The target is a bacterial protein of the RidA family. The site lies in its loops, across three stretches: a small-residue segment ending in a tyrosine, a mixed hydrophobic and acidic segment, and a short turn ending in a lysine.

Target sequence: MGKAINGTGVAPAIGPYSAAIVTGDLLFCSGQLGMDPATGDLRDGVAAQAEQALVNLRALLAAAGFGVEHVVKCTIFLTNLADFATVNEIYGRTFSEPYPARSTVQVAGLPKGGLVEIEAIAQRVG

Starting nanobody: QVKLQQSGGGLVQPGGSLRLSCAASESLLRFYIAGWYRQAPGNQRELVATIGPDGSTKYADSVKGRFTISRDNAKNTVYLQMNNLEPGDTAVYYCNLKRLQLFLEDERYWGQGTQVTVSS

The two are predicted to dock like this:
Amino acid sequence: MGKAINGTGVAPAIGPYSAAIVTGDLLFCSGQLGMDPATGDLRDGVAAQAEQALVNLRALLAAAGFGVEHVVKCTIFLTNLADFATVNEIYGRTFSEPYPARSTVQVAGLPKGGLVEIEAIAQRVG
Amino acid sequence: QVKLQQSGGGLVQPGGSLRLSCAASESLLRFYIAGWYRQAPGNQRELVATIGPDGSTKYADSVKGRFTISRDNAKNTVYLQMNNLEPGDTAVYYCNLKRLQLFLEDERYWGQGTQVTVSS
């Protein structure tokens, strides 16, 4: 029913999941870590990781035929909510009004020891 | 596990070209990041270039525009094309494969090393 998304700039799944699934007008994106797809390394520090996570998200959206303007929901996962102000500032550079709905939560841990993970749901509108 | 066999090094004059090869004993899996590193005497091993499973690349600033990393999955081989070589490129070059793991240590495999010498 849904189509899995892959392509240049899209980090392949390293487990039993898809990077994203398109179904109808909706795109469901896996959470993006601040990992450089060319090296497989996390960037140093939460700011660089947030920047890279958003670069990865943009690449994933583009591979599916979407853009940041189609994002309707984001969830931000942090290992430390003290990093919220830093991540929020970087996040705000990516989106414009009307902003996606958003949840921000602290988690016990993220894959690869990540400090931030960002997932999105997008919808194309006619 | 995965064994890596390198070839293609040697002595070259400044401005010359070499192509390094790194053949894997197993098929390169689509989840492997491939890379080339180098180590000159008295220095630490440094990244030269990497290529991700998605085809994205990263190059050290010192080699940008002169070196090209590529992979041929059908031949289980990673290449480094080195053009316009300079004496500062003299080093032992090592190929590397990395397979990411979510919650375990990444798998890493190294080739045996190939000497590249650039001298006039």

Numbering runs sequentially along each chain, with no antibody scheme, and residues belong to the binder unless labeled as the target's. The three stretches span target G9 to Y17, L33 to D41, and G109 to K112. All structures and binding outcomes here were predicted by computer, not measured. Each mutant was built on the parent, the best design up to that point, and compared with it.

## Mutant 1: CDR1 and CDR2

F31H+D54R+S56Y was predicted to be severely damaging. In the parent, F31 grazed target A13, D54 lay against target G9, and S56 against target A38. The mutant could not be placed reliably, so there were no new contacts to read. Arginine and tyrosine may have been too bulky beside these small target residues, but no single mutation could be blamed.

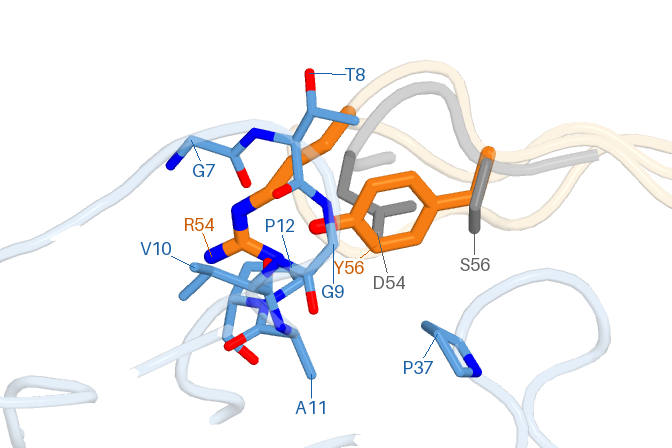
D54R and S56Y overlaid on the earlier pose near target G9 to P12 and P37, with old side chains gray, new ones orange and target residues blue. These views use one predicted model apiece and draw its polar contacts as dashes; the text counts only contacts that most of the models share.

## Mutant 2: positions 30 and 52

R30K+G52M was also expected to hurt badly. R30 in CDR1 had only brushed target P12, while G52 in CDR2 sat just within reach of target P37 and A38. Again no trustworthy pose emerged. Lack of room for methionine at a glycine position was one plausible cause.

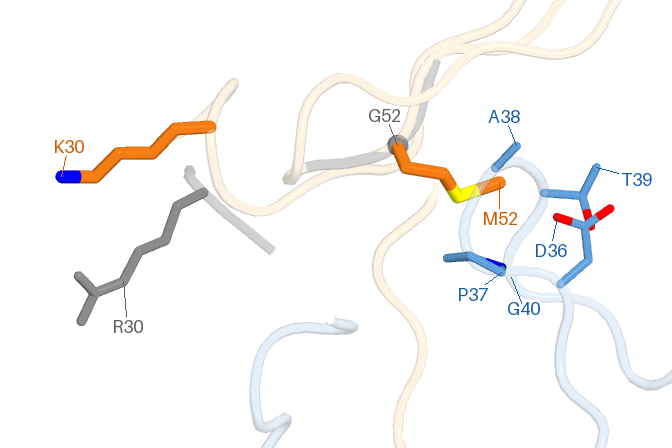
G52M and R30K overlaid on the earlier pose beside target D36 to G40.

## Mutant 3: two CDR2 hydroxyls

T50A+S56T was predicted to be tolerated, with essentially no change. Alanine gave up T50's hydrogen bond to the target A38 backbone. Meanwhile T56 covered target P37 as well as A38, and K58 gained a salt bridge to target D36. These changes may have offset each other, and the starting design remained the parent.

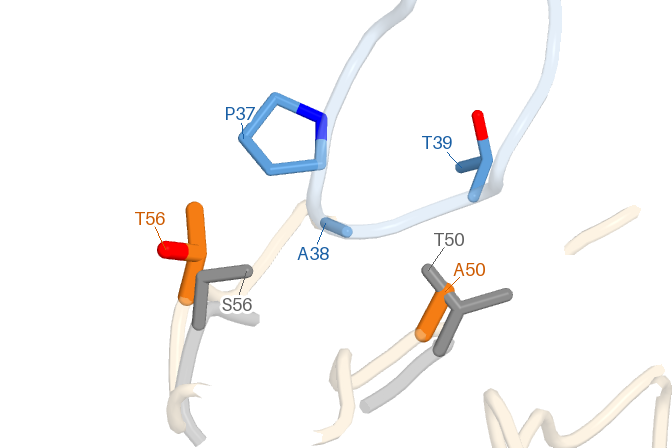
S56T and T50A beside target P37, A38 and T39.

## Mutant 4: position 102

L102W was predicted to boost binding. This CDR3 leucine had rested on target I14 and P111, with a main-chain hydrogen bond to target K112. Tryptophan kept all that, extended its packing to target L33, M35 and K112, and hydrogen bonded to target Y17. The indole probably filled a hydrophobic pocket that leucine left partly empty, while offering an NH that leucine lacks. Nearby, L100 lost target I14, and in CDR2, D54 gained target A11 and P37. L102W was carried forward.

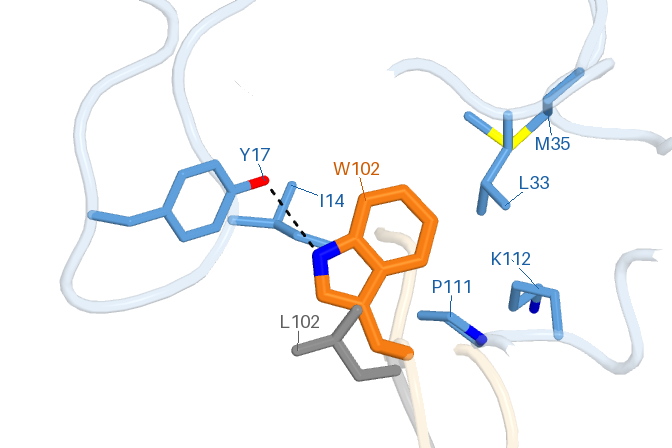
L102W among target I14, Y17, L33, M35, P111 and K112.

## Mutant 5: positions 32, 52 and 54

Y32F+G52N+D54N was computed to be unfavorable. Position 32 had no lasting target contact either way. N52 hydrogen bonded to the target P37 backbone, and N54 traded packing on target G9, A11 and P37 for target P12 and hydrogen bonds to target N6 and V10. However, F31 left target P12, and S56 switched its hydrogen bond from the target A38 backbone to that of G9. A side chain at 52 may have displaced CDR2, at a cost the new bonds did not repay.

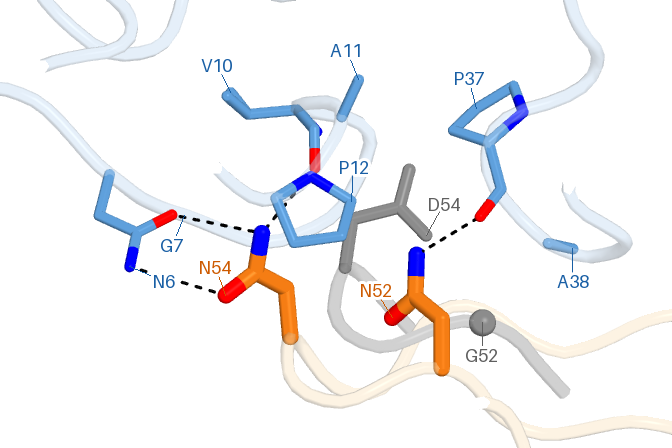
D54N and G52N near target N6, V10, P12 and P37.

## Mutant 6: positions 53, 54 and 100

P53M+D54N+L100V was predicted to stabilize the complex. Proline had touched only target P12, whereas the longer, flexible methionine also reached target A11 and I14. N54 settled along target G9, V10 and A11. V100 kept leucine's contacts with target M35 and G40 and added target I14 and K112. Better nonpolar packing plausibly outweighed a new approach between D106 and the like-charged target D41. The contributions could not be separated, and all three mutations entered the parent.

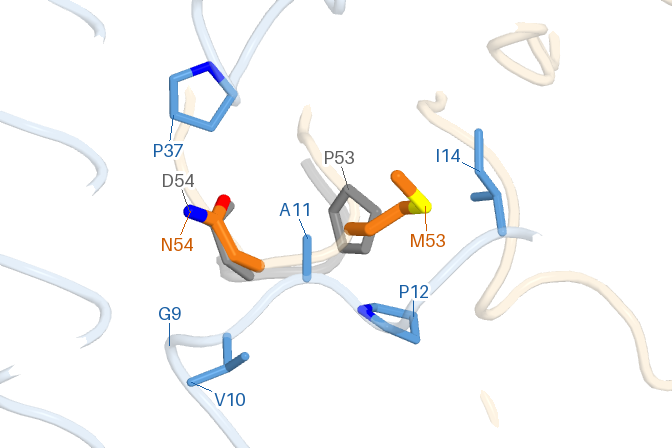
D54N and P53M along target G9 to P12, I14 and P37.

## Mutant 7: positions 57 and 101

With T57S+Q101R, predicted binding was about unchanged. Position 57 skimmed target A38 and position 101 skimmed target K112, both before and after, so these side chains seemed peripheral. S56 lost its packing on target A38, and K58 on target T39, without apparent cost. The parent was kept.

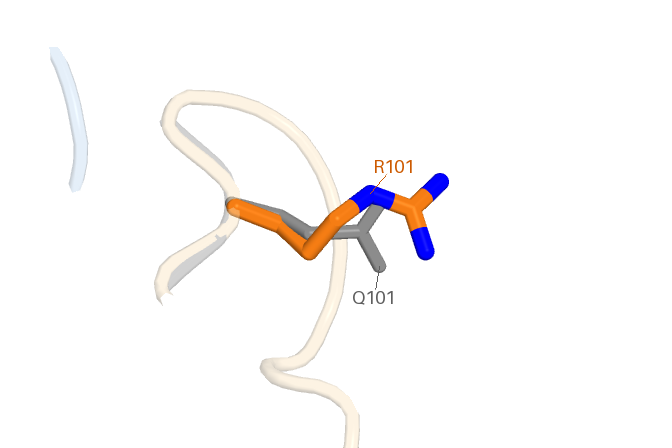
Q101R, with no target residue close enough to be drawn.

## Mutant 8: position 102

W102V was predicted to diminish binding sharply. Valine held only target P111, losing the rest of the pocket and the hydrogen bonds to target Y17 and K112. Q101 picked up a backbone bond to target K112, but F103 came off target P111. Together with mutant 4, this suggested that a large side chain here anchored CDR3.

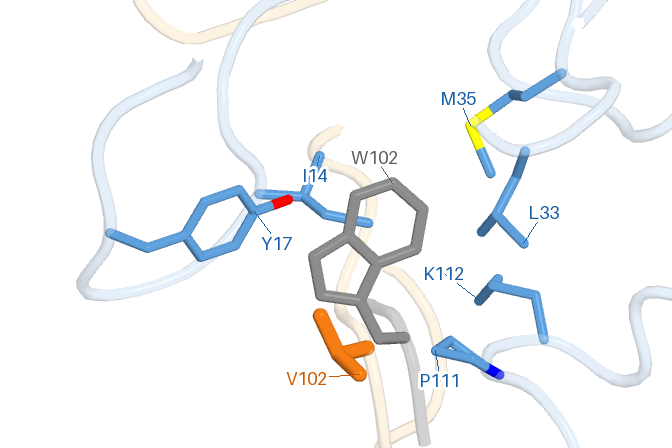
W102V among target I14, Y17, L33, M35, P111 and K112.

## Mutant 9: positions 58, 102 and 103

K58F+W102V+F103H was computed to be highly unfavorable. F58 lay on target T39 as lysine had. V102 reached only target I14 and P111, H103 failed to keep phenylalanine's contact with target P111, and M53 lost target I14. Since W102V alone had caused a large predicted loss, this mutant said little about the other two mutations.

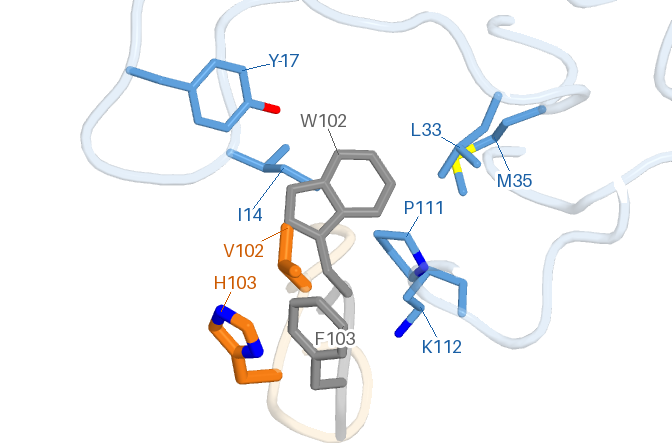
W102V and F103H near target I14, Y17, L33, M35, P111 and K112.

## Mutant 10: positions 31, 52 and 57

F31S+G52L+T57D was predicted to destabilize the complex greatly. Serine lost F31's packing on target P12, and D57 lost threonine's light touch on target A38. L52 met target P12 instead of the P37 and A38 that glycine had faced. Its neighbors shifted too: M53 lost target I14, N54 lost target V10, and S56 lost target A38. Crowding at 52 may have unseated CDR2, and a new salt bridge from R108 to target D41 did not rescue the design.

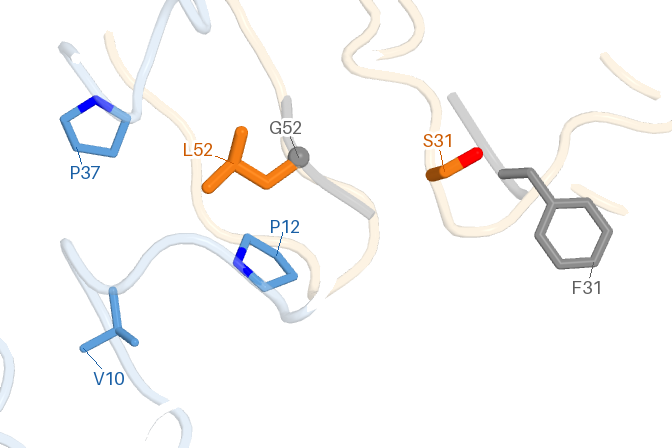
G52L and F31S near target V10, P12 and P37, with the old binder overlaid on the new pose.

## Mutant 11: positions 31, 33 and 101

F31L+I33L+Q101D was expected to hurt. L31 left target P12 and only grazed target A13. L33 added target G40 to isoleucine's contact with target T39, while K58 lost target T39. D101 stayed at the edge of target K112 and formed no salt bridge. Aromatic rings pack well on proline, so losing F31 was a plausible contributor.

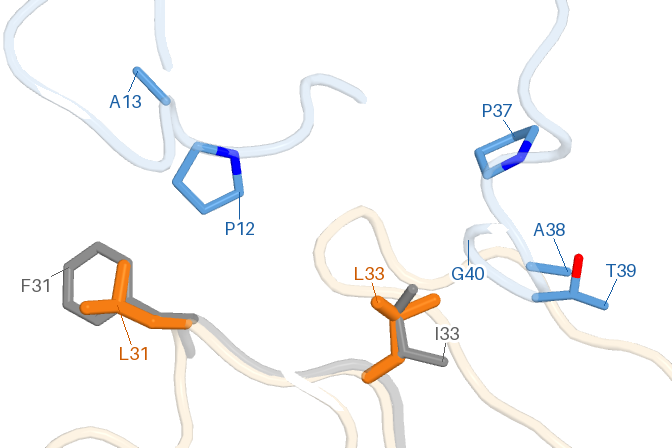
I33L and F31L near target P12, A13 and P37 to G40.

## Mutant 12: positions 33, 53 and 58

I33L+M53F+K58R was predicted to be damaging. L33 spread from target T39 onto A38 and G40. F53 kept target A11 and P12 but missed I14, perhaps because a rigid ring could not follow methionine's path. R58 exchanged packing on target T39 for a salt bridge to target D36, which also brought it near the positive target R43.

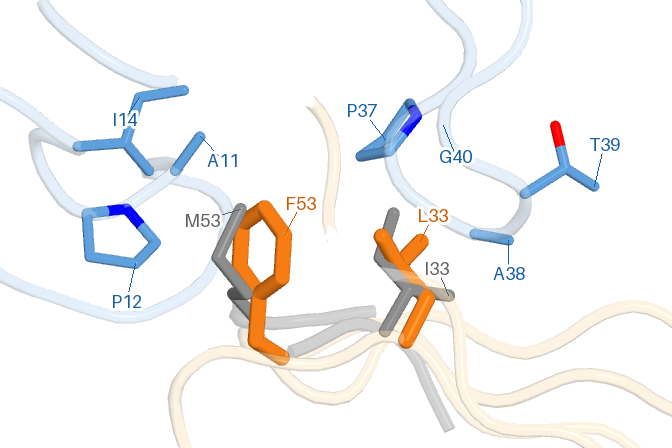
I33L and M53F near target A11, P12, I14 and P37 to G40.

## Mutant 13: positions 30, 100 and 106

R30Y+V100S+D106Q was predicted to be very damaging, and the model found no dependable pose. R30 had been marginal, but V100 had nestled among target I14, M35, G40 and K112, and D106 had formed a salt bridge with target K112. A polar serine in that largely nonpolar spot and the loss of the charge pair were both reasonable suspects.

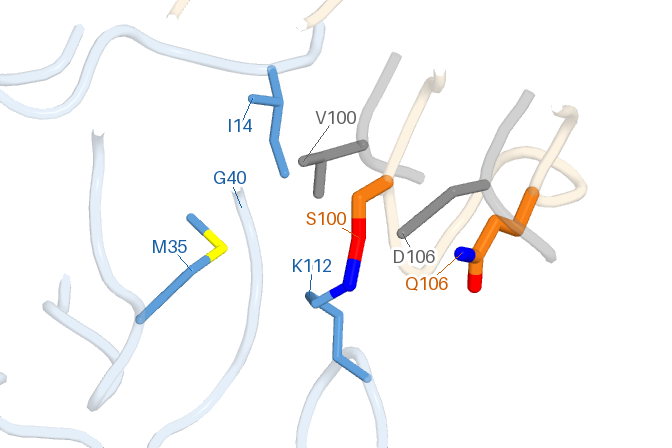
V100S and D106Q near target I14, M35, G40 and K112.

## Mutant 14: positions 56 and 58

S56V+K58H was computed to be unfavorable. V56 still lay on target P37 and A38, and H58 still lay on target T39. The contacts did not explain the loss.

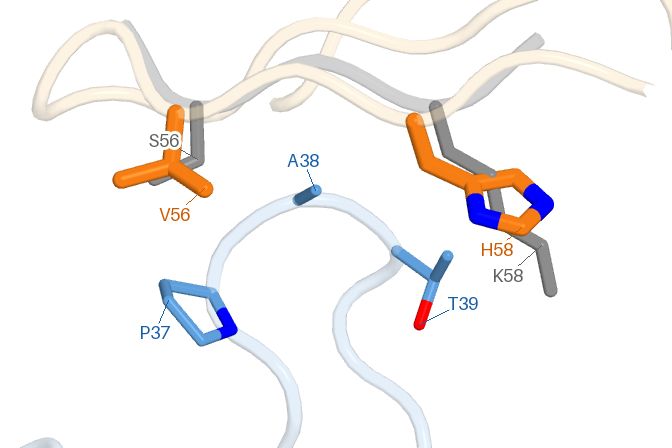
S56V and K58H beside target P37, A38 and T39.

## Mutant 15: positions 33 and 100

I33A+V100L was predicted to diminish binding. Alanine scarcely reached target T39, and K58 left that residue for a salt bridge with target D36. L100 kept target M35 and G40 but lost I14 and K112, the reverse of the change in mutant 6. Valine's compact shape may have fitted better beside W102, although thinner packing on target T39 could also have been responsible.

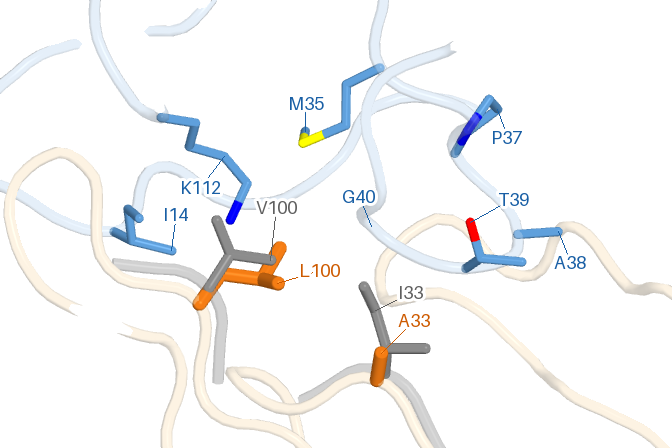
V100L and I33A near target I14, M35, P37 to G40 and K112.

## Mutant 16: positions 30, 54 and 98

R30K+N54Q+K98I was predicted to destabilize the complex. K30 lost arginine's faint contact with target P12, and the longer Q54 moved from target G9, V10 and A11 to P12. In CDR3, isoleucine could make neither K98's hydrogen bond to the target T39 backbone nor its salt bridge to target D41. That polar loss was a likely contributor, though it was not tested alone.

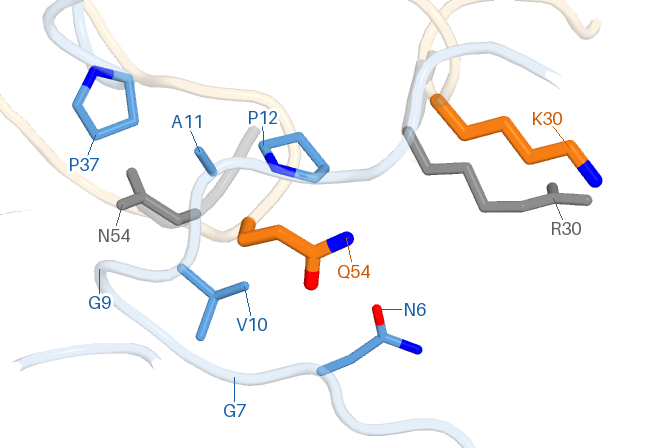
N54Q and R30K near target N6, G7, G9 to P12 and P37.

## Mutant 17: positions 33 and 103

I33V+F103W was predicted to be advantageous. Valine preserved isoleucine's packing on target T39, while W103 covered target L110 in addition to the P111 that phenylalanine had touched. V100 lost target M35. The broader aromatic surface was a plausible source of the gain, but neither mutation was isolated. Both were kept.

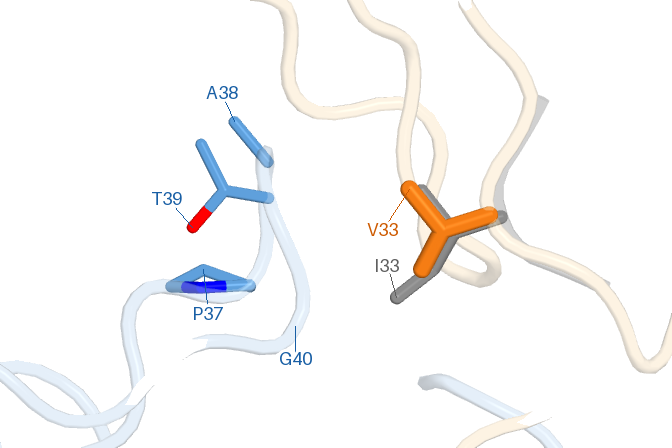
I33V beside target P37 to G40.

## The resulting design

Mutant 17 was the best overall, carrying I33V+P53M+D54N+L100V+L102W+F103W. Its interface was modelled with confidence, and its predicted binding was far better than that of the starting nanobody.

Final sequence: QVKLQQSGGGLVQPGGSLRLSCAASESLLRFYVAGWYRQAPGNQRELVATIGMNGSTKYADSVKGRFTISRDNAKNTVYLQMNNLEPGDTAVYYCNLKRVQWWLEDERYWGQGTQVTVSS

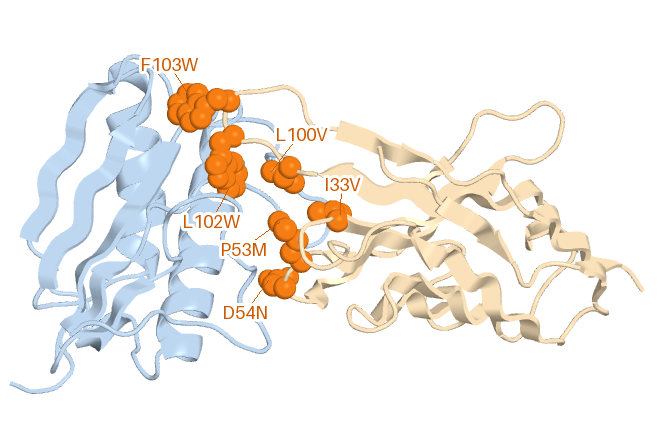
The whole final complex, with the target pale blue, the binder pale orange and side chains that differ from the start as orange spheres.

## What this target wants

Above all, the predictions favored tryptophan at 102, filling the pocket formed by target I14, L33, M35, P111 and K112 and hydrogen bonding to target Y17. Only this position was tested on its own, so the other preferences were less certain.

Around it, the favored CDR3 had a compact hydrophobe at 100, a large aromatic at 103 over target L110 and P111, and charges matched to the target: K98 to its D41, and D106 to its K112. Along target G9 to I14, the predictions preferred an aromatic at 31, a flexible hydrophobe at 53 and a short polar residue at 54. Against target P37 to T39, they favored a beta-branched hydrophobe at 33, glycine at 52, serine or threonine at 56, and lysine at 58.

The predictions argued against shrinking 102, making 100 polar, removing the CDR3 charge pairs or adding a side chain at 52, since every mutant that did so fared worse. They also gave no reason to chase extra salt bridges: none of the mutants that gained one to target D36 was predicted to beat its parent.